The target is a putative Se/S carrier protein-like domain-containing protein from Syntrophomonadaceae, possibly just one domain of it, and the binder is an antibody Fv.

Target sequence: MDKSLFRTNDYCLFTFGSTSHALKAEAHLKRIGANFITIPTLREISASCGLSIKMYCDNREAYYCSIKENNILVDGVYHVTKRGNKLELQKIEGK

Starting Fv: VH: EVQLVESGGGLVQPGRSLRLSCAASGFTFDDYTMHWVRQAPGKGLEWVSGILDDGSIKGYADSVKGRFTISRDNAKNSLYLQMNSLRAEDTALYYCAKDGWSHFSDTWGFGVWGQGTMVTVSS VL: DIQMTQSPSSVSASVGDRVTITCRATQGIRANLAWYQQKPGKAPKLLIYAADFLQSGVPSRFSGSGSGTDFTLTISSLQPEDFATYYCQQFSVITATFGGGTKVEIK

Modelled complex:
């Protein structure tokens, strides 16, 4: 795992409609050696599950497709940029 | 000053219940995952339970699952541990711990601890 | 559940010695590992997070290494204040598991 992901200010998130799907996604991404971190869902995001998957945005399409092929439902995809003490959020996919 | 203060420990008989509280101050409590960690006299650290910043997901060690319930009241900056069906092996100093990670902080780990509250389960 | 095995359980060392403590997970945990120092009667103190990131205020003689299943805490030149018990800890966002601890004692 690339540890720079712990400190990046520009990243993408997958959100989930249930804890079951979030945990399945985590297990799947670990199995394929993906570069990701599981984090609490941002307060600004209205999601049913409080777990989200953080990754570099360059990987989001590959990871999304891999998760979908394994019948794991992603509720939303967000681009997050941290600017000082302020988070900027852009929803990319979902609903 | 960032501070965590536990309370509610005491001497109880096996099978009884006890509720621990942790009062938090000096930081934005609802930004952080919170945890309970215990340490039996002369023994190592054992993680007991954790709860997400919004309370939506809770985790438990196998040794306490089904008997202990973690909760939080973000309006009161407080963390709780309801301990039911207590056993002798639950005897320990119980720490409240703050996870350092937030959306603005990259310090994954328990960076702030209380001084603990002692729970003794004995007949 | 993931189990964490720490070794050695104790170390006798002198001031100035290099001390190495190891921690092994029963399954891969990538870099989700922290190290703590605990002195008698005190709460634990976070030293290292994410396997090798030094917590603010921790002396540079402490370092962490490893990924996957095998991790190491190194004290490059032991100081009198470093005699303590050290714990590794695996964690995810809501769960954690501590190692059994390593007591570092005066030789």
């Amino acid at each position: 795992m690339d540890k720079s992901l712990f400190r990046t200010n520009d990243y993408c998130l997958f959100t989930f409609g249930s804890t079951s799907h979030a945990l399945k996604a985590e297990a799947h991404l670990k199995r394929i050696g993906a570069n990701f971190i599981t984090i609490p869902t941002l307060r600004e995001i209205s999601a049913s599950c409080g777990l989200s998957i953080k990754m570099y945005c360059d990987n989001r399409e590959a990871y999304y497709c891999s998760i979908k092929e394994n019948n794991i439902l992603v509720d939303g995809v967000y681009h997050v940029t941290k600017r000082g003490n302020k988070l900027e959020l852009q929803k990319i996919e979902g609903k | 000053e960032v501070q965590l203060v536990e309370s509610g420990g005491g001497l109880v008989q096996p099978g009884r219940s006890l509720r621990l509280s942790c009062a938090a101050s000096g930081f934005t409590f609802d930004d952080y995952t919170m945890h309970w960690v215990r340490q039996a006299p002369g023994k190592g650290l054992e993680w007991v339970s954790g709860i997400l910043d919004d309370g939506s997901i809770k985790g438990y060690a196998d040794s306490v699952k089904g008997r202990f319930t973690i909760s939080r009241d973000n309006a009161k900056n407080s963390l709780y541990l309801q301990m039911n069906s207590l056993r002798a092996e639950d005897t320990a100093l119980y720490y409240c711990a703050k996870d350092g990670w937030s959306h603005f902080s990259d310090t994954w780990g328990f960076g702030v601890w209380g001084q603990g509250t002692m729970v003794t389960v004995s007949s | 559940d993931i189990q964490m095995t720490q070794s050695p359980s104790s170390v006798s060392a002198s001031v100035g010695d290099r001390v190495t403590i190891t921690c092994r997970a029963t399954q891969g945990i990538r870099a989700n590992l922290a190290w703590y120092q605990q002195k008698p009667g005190k709460a634990p103190k976070l030293l290292i997070y994410a396997a090798d990131f030094l917590q603010s205020g921790v002396p540079s003689r402490f370092s962490g290494s490893g990924s996957g299943t095998d991790f190491t805490l190194t004290i490059s030149s032991l100081q009198p204040e470093d005699f303590a018990t050290y714990y590794c800890q695996q964690f995810s966002v809501i769960t954690a598991t501590f190692g059994g601890g390593t007591k570092v004692e005066i030789k």

The site spans a helix bearing K3, F6 and R7, a strand from I37 to P40, and loops around R43, G50 and N85. Binder residues carry H: for the heavy chain or L: for the light, and target residues have no prefix. Numbering is sequential along each chain, not by an antibody scheme. All structures, and all calls on whether binding rises, falls or holds, are computed rather than measured.

## Mutant 1: H:103 and L:31

The variant with H to R at position H:103 and A to D at L:31, modelled with the target, is seemingly a far stronger binder than the start. The histidine hydrogen-bonded to the P40 backbone and lay against L42 and L87. Arginine keeps only L87 but forms a salt bridge with E44, despite the like charge of R43 nearby. L:D31 adds M1 to the alanine's contact with K3, placing an acid beside that lysine. Better charge pairing is a plausible cause, though the credit cannot be divided. Both edits enter the working design.

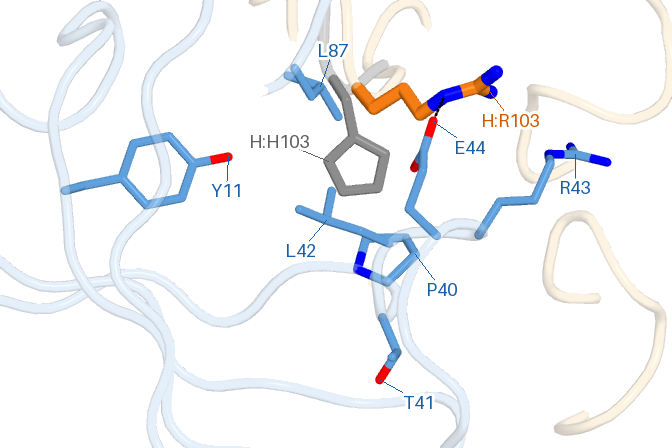
H to R at H:103 near P40, R43, E44 and L87, with the old side chain gray, the new one orange and target residues blue. Only one of the repeated predictions is pictured each time, with dashes for its possible hydrogen bonds; some don't hold up in repeat predictions, and the text doesn't count them.

## Mutant 2: H:53 and H:106

D to G at position H:53, with D to E at H:106, gives a binder likely on par with the working design. H:D53 only grazed P40 and R43, so glycine has little to lose. H:D106 lay against F6 and R7 and paired with K82, whereas the longer glutamate pairs with K54. One salt bridge for another may be an even trade. Neither edit is kept.

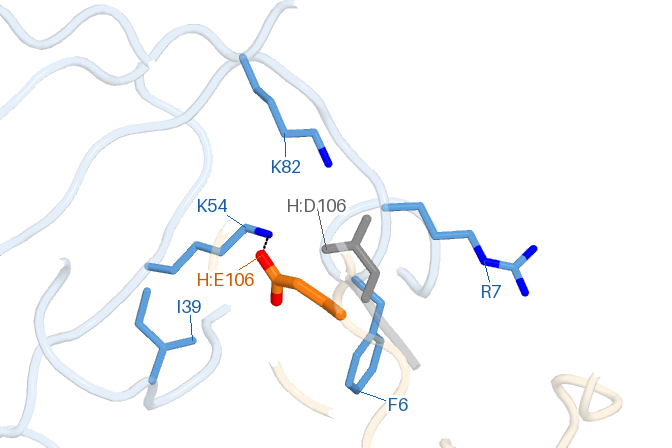
D to E at H:106, with F6, R7, K54 and K82.

## Mutant 3: H:101, H:103 and L:30

Relative to the working design, W to F at position H:101, R to Y at H:103 and R to M at L:30 make a far poorer predicted binder. The complex cannot be modelled with confidence, so the new contacts are unknown. The edits remove the tryptophan lying on I39 and P40, the arginine paired with E44, and the arginine bonded to the F36 backbone. Any of these could matter.

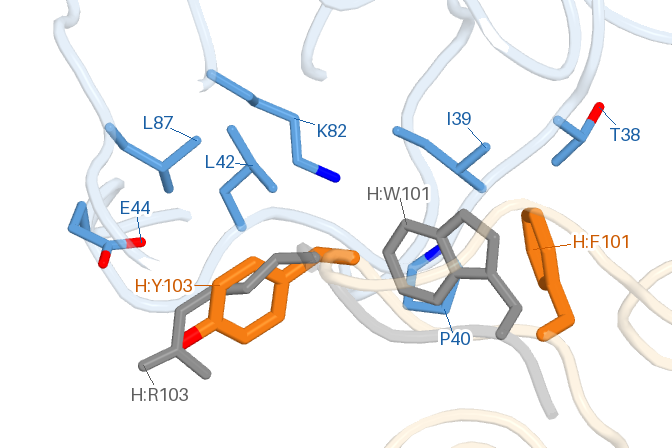
R to Y at H:103 and W to F at H:101, with I39, P40, E44 and L87.

## Mutant 4: H:53, H:57, L:32 and L:96

When D to Y at position H:53, I to Y at H:57, N to L at L:32 and A to S at L:96 are introduced, predicted binding improves. In CDR-H2, H:Y53 rests on P40 and G50, a surface the aspartate hardly reached. H:Y57 keeps the isoleucine's contact with L51 and trades G50 for T19 and L23. L:L32 only brushes M1 and F6, and L:96 stays clear of the target.

The pose shifts, bonding H:W101 to the T38 backbone and H:R103 to that of T41, while the E44 salt bridge drops out. I suspect the rings help by covering largely nonpolar surface, but no edit is isolated. All four are carried forward.

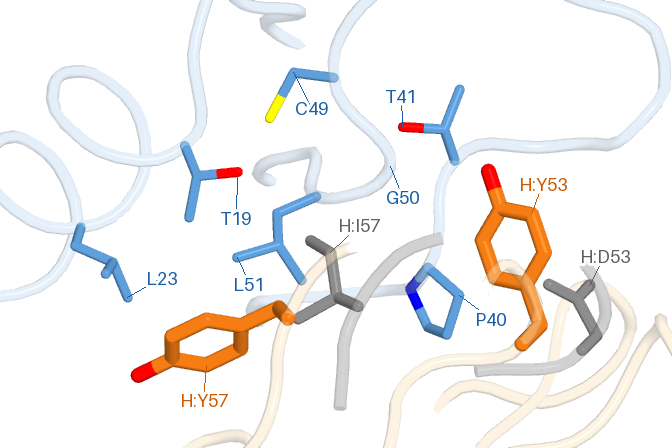
I to Y at H:57 and D to Y at H:53, with T19, L23, P40, G50 and L51.

## Mutant 5: H:102, H:111 and L:90

S to T at position H:102, G to D at H:111 and Q to Y at L:90 render the binder more potent in the prediction. Their own contacts do not explain it. H:T102 and H:D111 make no lasting contact, and L:Y90 just skims E26 and K30.

The effect may be indirect, since the pose shifts again. H:Y53 leaves G50 and hydrogen-bonds to the backbone of T41 and R43, and H:D30 swaps its salt bridge with R43 for a backbone hydrogen bond. This becomes the working design, and in its model H:R103 again pairs with E44.

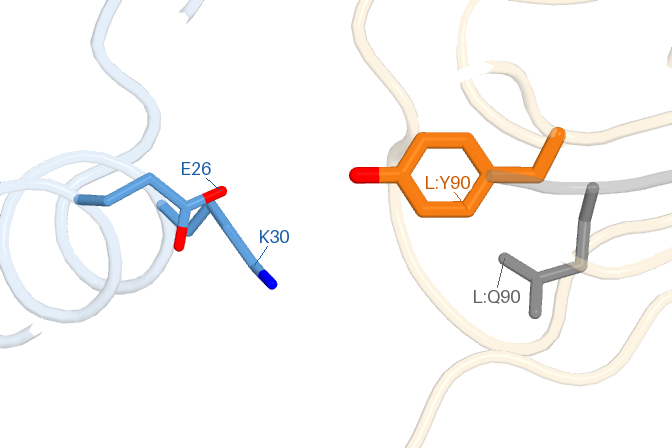
Q to Y at L:90, with E26 and K30.

## Mutant 6: H:52, L:50 and L:90

With L to Q at position H:52, A to Y at L:50 and Y to H at L:90, the modelled hold on the target loosens. The leucine covered P40 and G50; glutamine stays on P40 and bonds to the G50 backbone. L:Y50 adds K3 to the alanine's contact with F6, and L:H90 loses touch with the target. Meanwhile H:W108 loses its hydrogen bond to the F6 backbone, so the bulkier L:50 may disturb that crowded corner. The edits are dropped.

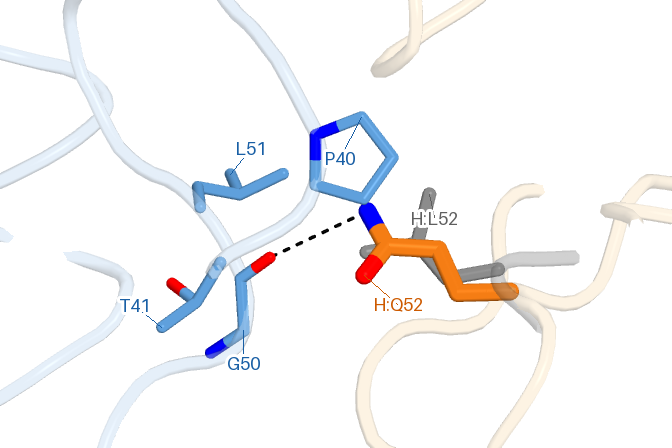
L to Q at H:52, with P40, G50 and L51.

## Mutant 7: H:52, H:106 and L:94

The mutant carrying L to G at position H:52, D to G at H:106 and I to M at L:94 appears a far weaker binder in the model. The glycines give up P40 and G50 at H:52, and R7 and the K82 salt bridge at H:106. L:I94 nestled among L23, E26, T38 and L51, while methionine reaches only L51. The branched side chain may fill that spot better, although all three edits thin the interface.

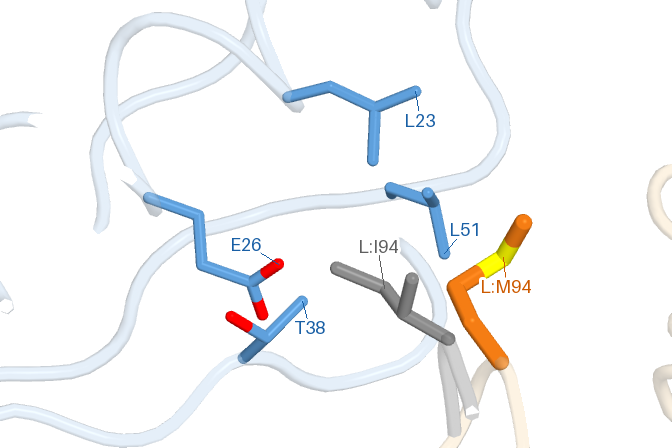
I to M at L:94, with L23, E26, T38 and L51.

## Mutant 8: H:30, H:56, H:106 and L:30

D to N at position H:30, S to T at H:56, D to G at H:106 and R to Y at L:30 likely give a much poorer binder than the working design. H:N30 preserves the backbone hydrogen bond to R43, and H:56 remains marginal. L:Y30 keeps the arginine's contacts with M1 and F36, adds K30 and A34, and moves its hydrogen bond from the F36 backbone to that of A34. Glycine at H:106 again forfeits R7 and K82, making the missing acid a suspect shared with mutant 7.

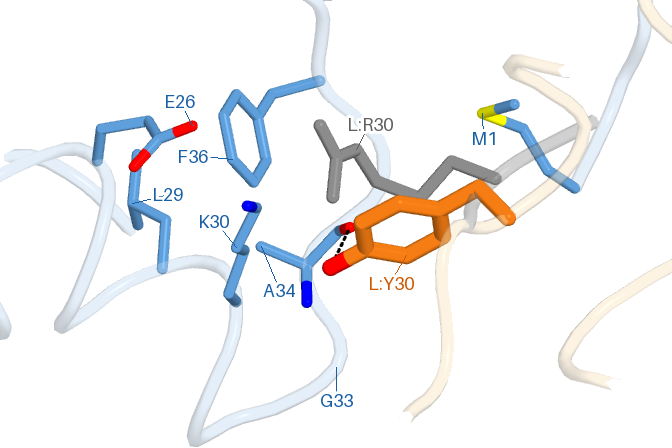
R to Y at L:30, with M1, K30, A34 and F36.

## Mutant 9: H:52 and L:94

Compared with the working design, L to A at position H:52 and I to T at L:94 make a poorer binder by prediction. Alanine keeps P40 but not G50. Threonine loses T38, retains the isoleucine's other neighbours and hydrogen-bonds to E26. Both edits shrink a hydrophobic side chain, and the new polar bond apparently does not compensate.

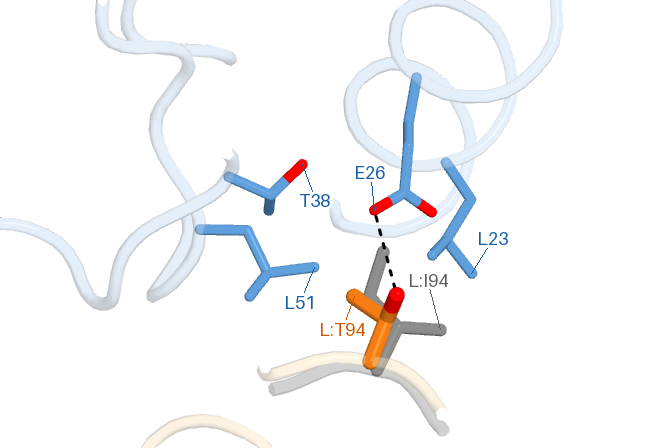
I to T at L:94, with L23, E26, T38 and L51.

## Mutant 10: H:53, H:103, H:104 and L:31

When Y to P at position H:53, R to H at H:103, F to L at H:104 and D to A at L:31 go in together, computed binding declines sharply. Two edits reverse mutant 1, removing the salt bridges to E44 and K3. Proline still meets P40 but lacks the tyrosine's hydrogen bonds to T41 and R43. H:L104 stays by K82 and N85, gaining a backbone bond to K82, but no longer covers K86 and L87. The losses are too widespread to blame on one edit.

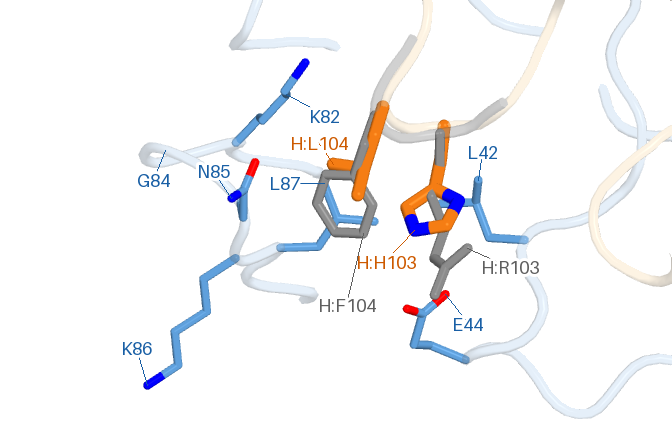
R to H at H:103 and F to L at H:104, with E44, K82, N85, K86 and L87.

## Mutant 11: H:103, H:108 and L:53

R to E at position H:103, W to F at H:108 and F to I at L:53 leave the binder less potent in the model. Glutamate turns the attraction to E44 into a likely repulsion. H:F108 keeps F6 and I37 but loses I39 and, lacking the indole NH, makes no bond to the F6 backbone. L:F53 spanned K3, F6 and R7, whereas isoleucine meets only R7.

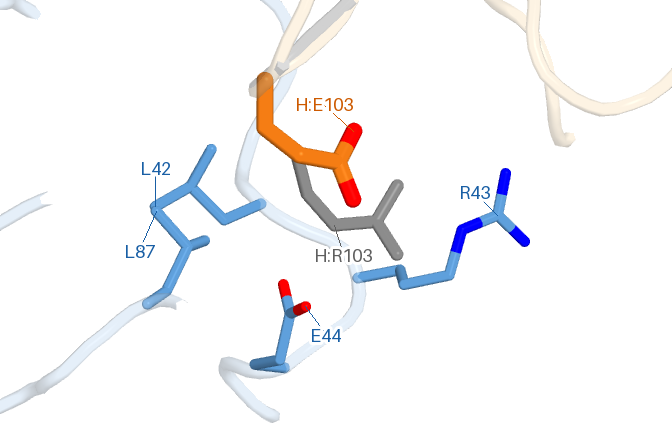
R to E at H:103, with R43, E44 and L87.

## Mutant 12: L:30, L:31, L:49 and L:53

With R to K at position L:30, D to N at L:31, Y to L at L:49 and F to I at L:53, the predicted grip loosens greatly. Lysine still bonds to the F36 backbone but no longer lies against M1 and F36. Asparagine gives up the K3 salt bridge, leucine cannot replace the tyrosine's hydrogen bond to R7, and isoleucine scarcely reaches R7. Much of the light chain's contact with the N-terminal helix is gone, which probably explains the fall.

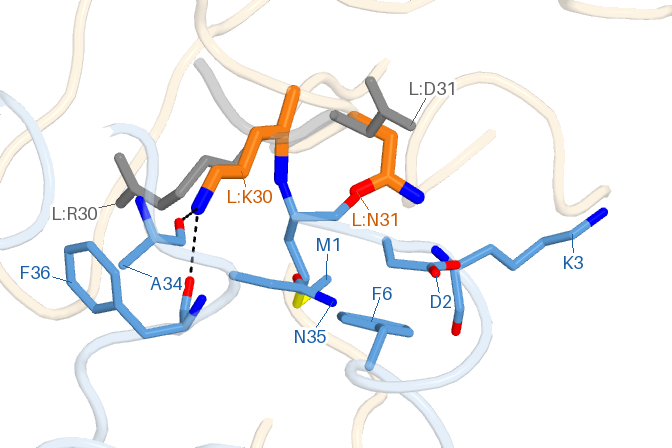
R to K at L:30 and D to N at L:31, with M1, K3, F6 and F36.

## Mutant 13: H:52, H:106, L:32 and L:49

The variant combining L to M at position H:52, D to L at H:106, L to I at L:32 and Y to R at L:49 looks far weaker when modelled. No reliable pose emerges, so we can only reason from the working design. There the two leucines lie on P40 and G50 and on F6, while H:D106 and L:Y49 both meet R7. Removing that acid and adding an arginine should suit this basic patch poorly.

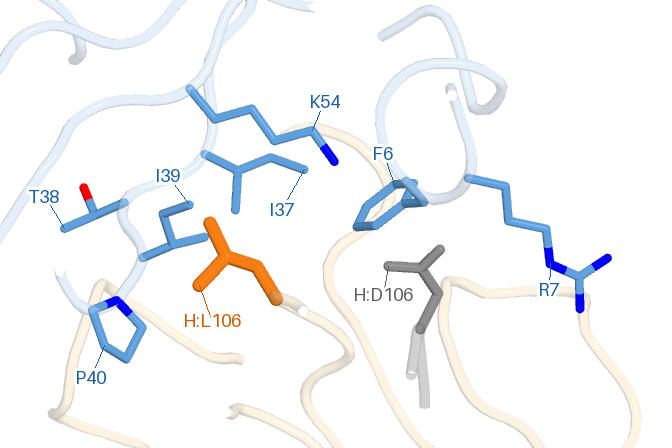
D to L at H:106, laid onto the working design's pose, with F6, R7, I39 and K54.

## Mutant 14: H:103 and L:53

R to E at position H:103, with F to I at L:53, likely yields a poorer binder than the working design. This is mutant 11 with H:W108 left intact. Glutamate again sits near the like charge of E44, now with a backbone bond to K82, and isoleucine again misses K3 and F6. The pair is therefore enough for a predicted loss, and the cost of replacing the tryptophan remains uncertain.

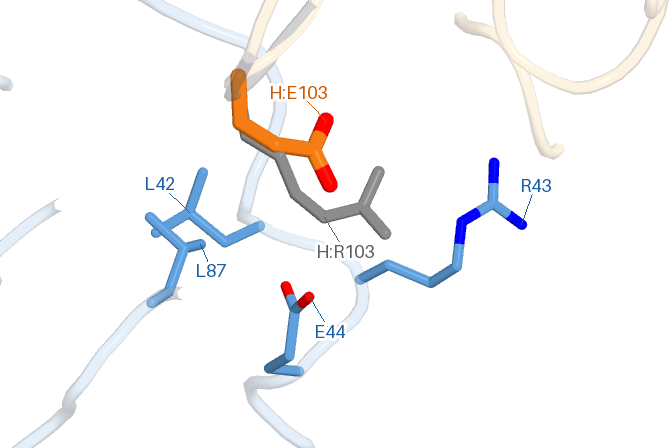
R to E at H:103, with L42, R43, E44 and L87.

## Mutant 15: H:31, H:56, L:49 and L:53

Against the working design, D to M at position H:31, S to Y at H:56, Y to F at L:49 and F to Q at L:53 make a much poorer predicted binder. The binder's placement is too uncertain to read contacts. Methionine cannot form the salt bridge to R43, phenylalanine lacks a hydroxyl for R7, and glutamine removes the ring over F6. The effect of enlarging H:56, previously just touching G50, is unknown.

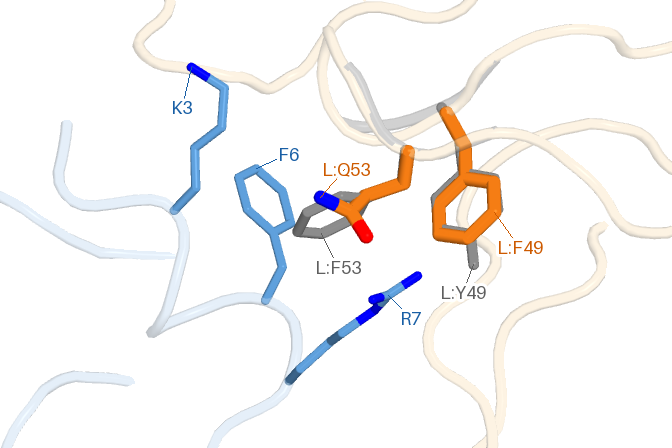
F to Q at L:53 and Y to F at L:49, laid onto the working design's pose, with K3, F6 and R7.

## Mutant 16: H:56, H:103 and H:104

When S to G at position H:56, R to N at H:103 and F to Y at H:104 are introduced, modelled binding declines. H:56 stays peripheral. Asparagine touches L42 and L87 and makes a backbone bond to K82, but the E44 salt bridge is gone. H:Y104 hydrogen-bonds to E44 instead, abandoning the phenylalanine's seat on K82, N85, K86 and L87. That seems a poor exchange, and the edits are not kept.

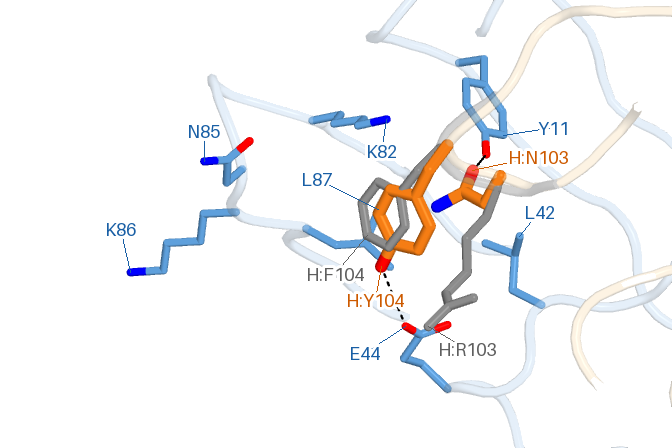
R to N at H:103 and F to Y at H:104, with E44, K82, N85, K86 and L87.

## What the target wants

The best design is mutant 5, which accumulates the edits of mutants 1, 4 and 5. It has a confidently modelled interface and is predicted to bind far better than the start.

Final Fv: VH: EVQLVESGGGLVQPGRSLRLSCAASGFTFDDYTMHWVRQAPGKGLEWVSGILYDGSYKGYADSVKGRFTISRDNAKNSLYLQMNSLRAEDTALYYCAKDGWTRFSDTWGFDVWGQGTMVTVSS VL: DIQMTQSPSSVSASVGDRVTITCRATQGIRDLLAWYQQKPGKAPKLLIYAADFLQSGVPSRFSGSGSGTDFTLTISSLQPEDFATYYCQYFSVITSTFGGGTKVEIK

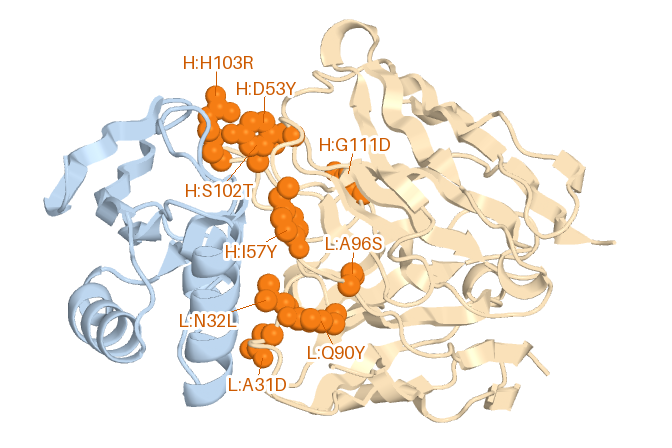
The final complex, with the target pale blue, the binder pale orange and side chains that differ from the start as orange spheres.

Since edits always came in groups, these preferences are inferences. The predictions favor complementary charges: arginine at H:103 for E44, acids at L:31 and L:52 for K3, an acid at H:31 for R43, and one at H:106 for K82 or K54.

Between those charges they favor well-fitted hydrophobic and aromatic side chains. H:W101 and H:W108 cover the strand from I37 to P40, with H:W108 and L:F53 meeting F6. H:L52 and H:Y53 sit on P40, H:Y57 and L:I94 flank L51, and H:F104 lies along N85 to L87. Hydrogen bonds from H:Y53 and L:R30 to the target backbone, and from L:Y49 to R7, complete the interface.

The predictions argue against an acid facing E44, losing the acid at H:106, shrinking H:52 or L:94, and stripping the rings and hydrogen bonds from around K3, F6 and R7. A new hydrogen bond seldom appears to repay lost packing or a lost salt bridge.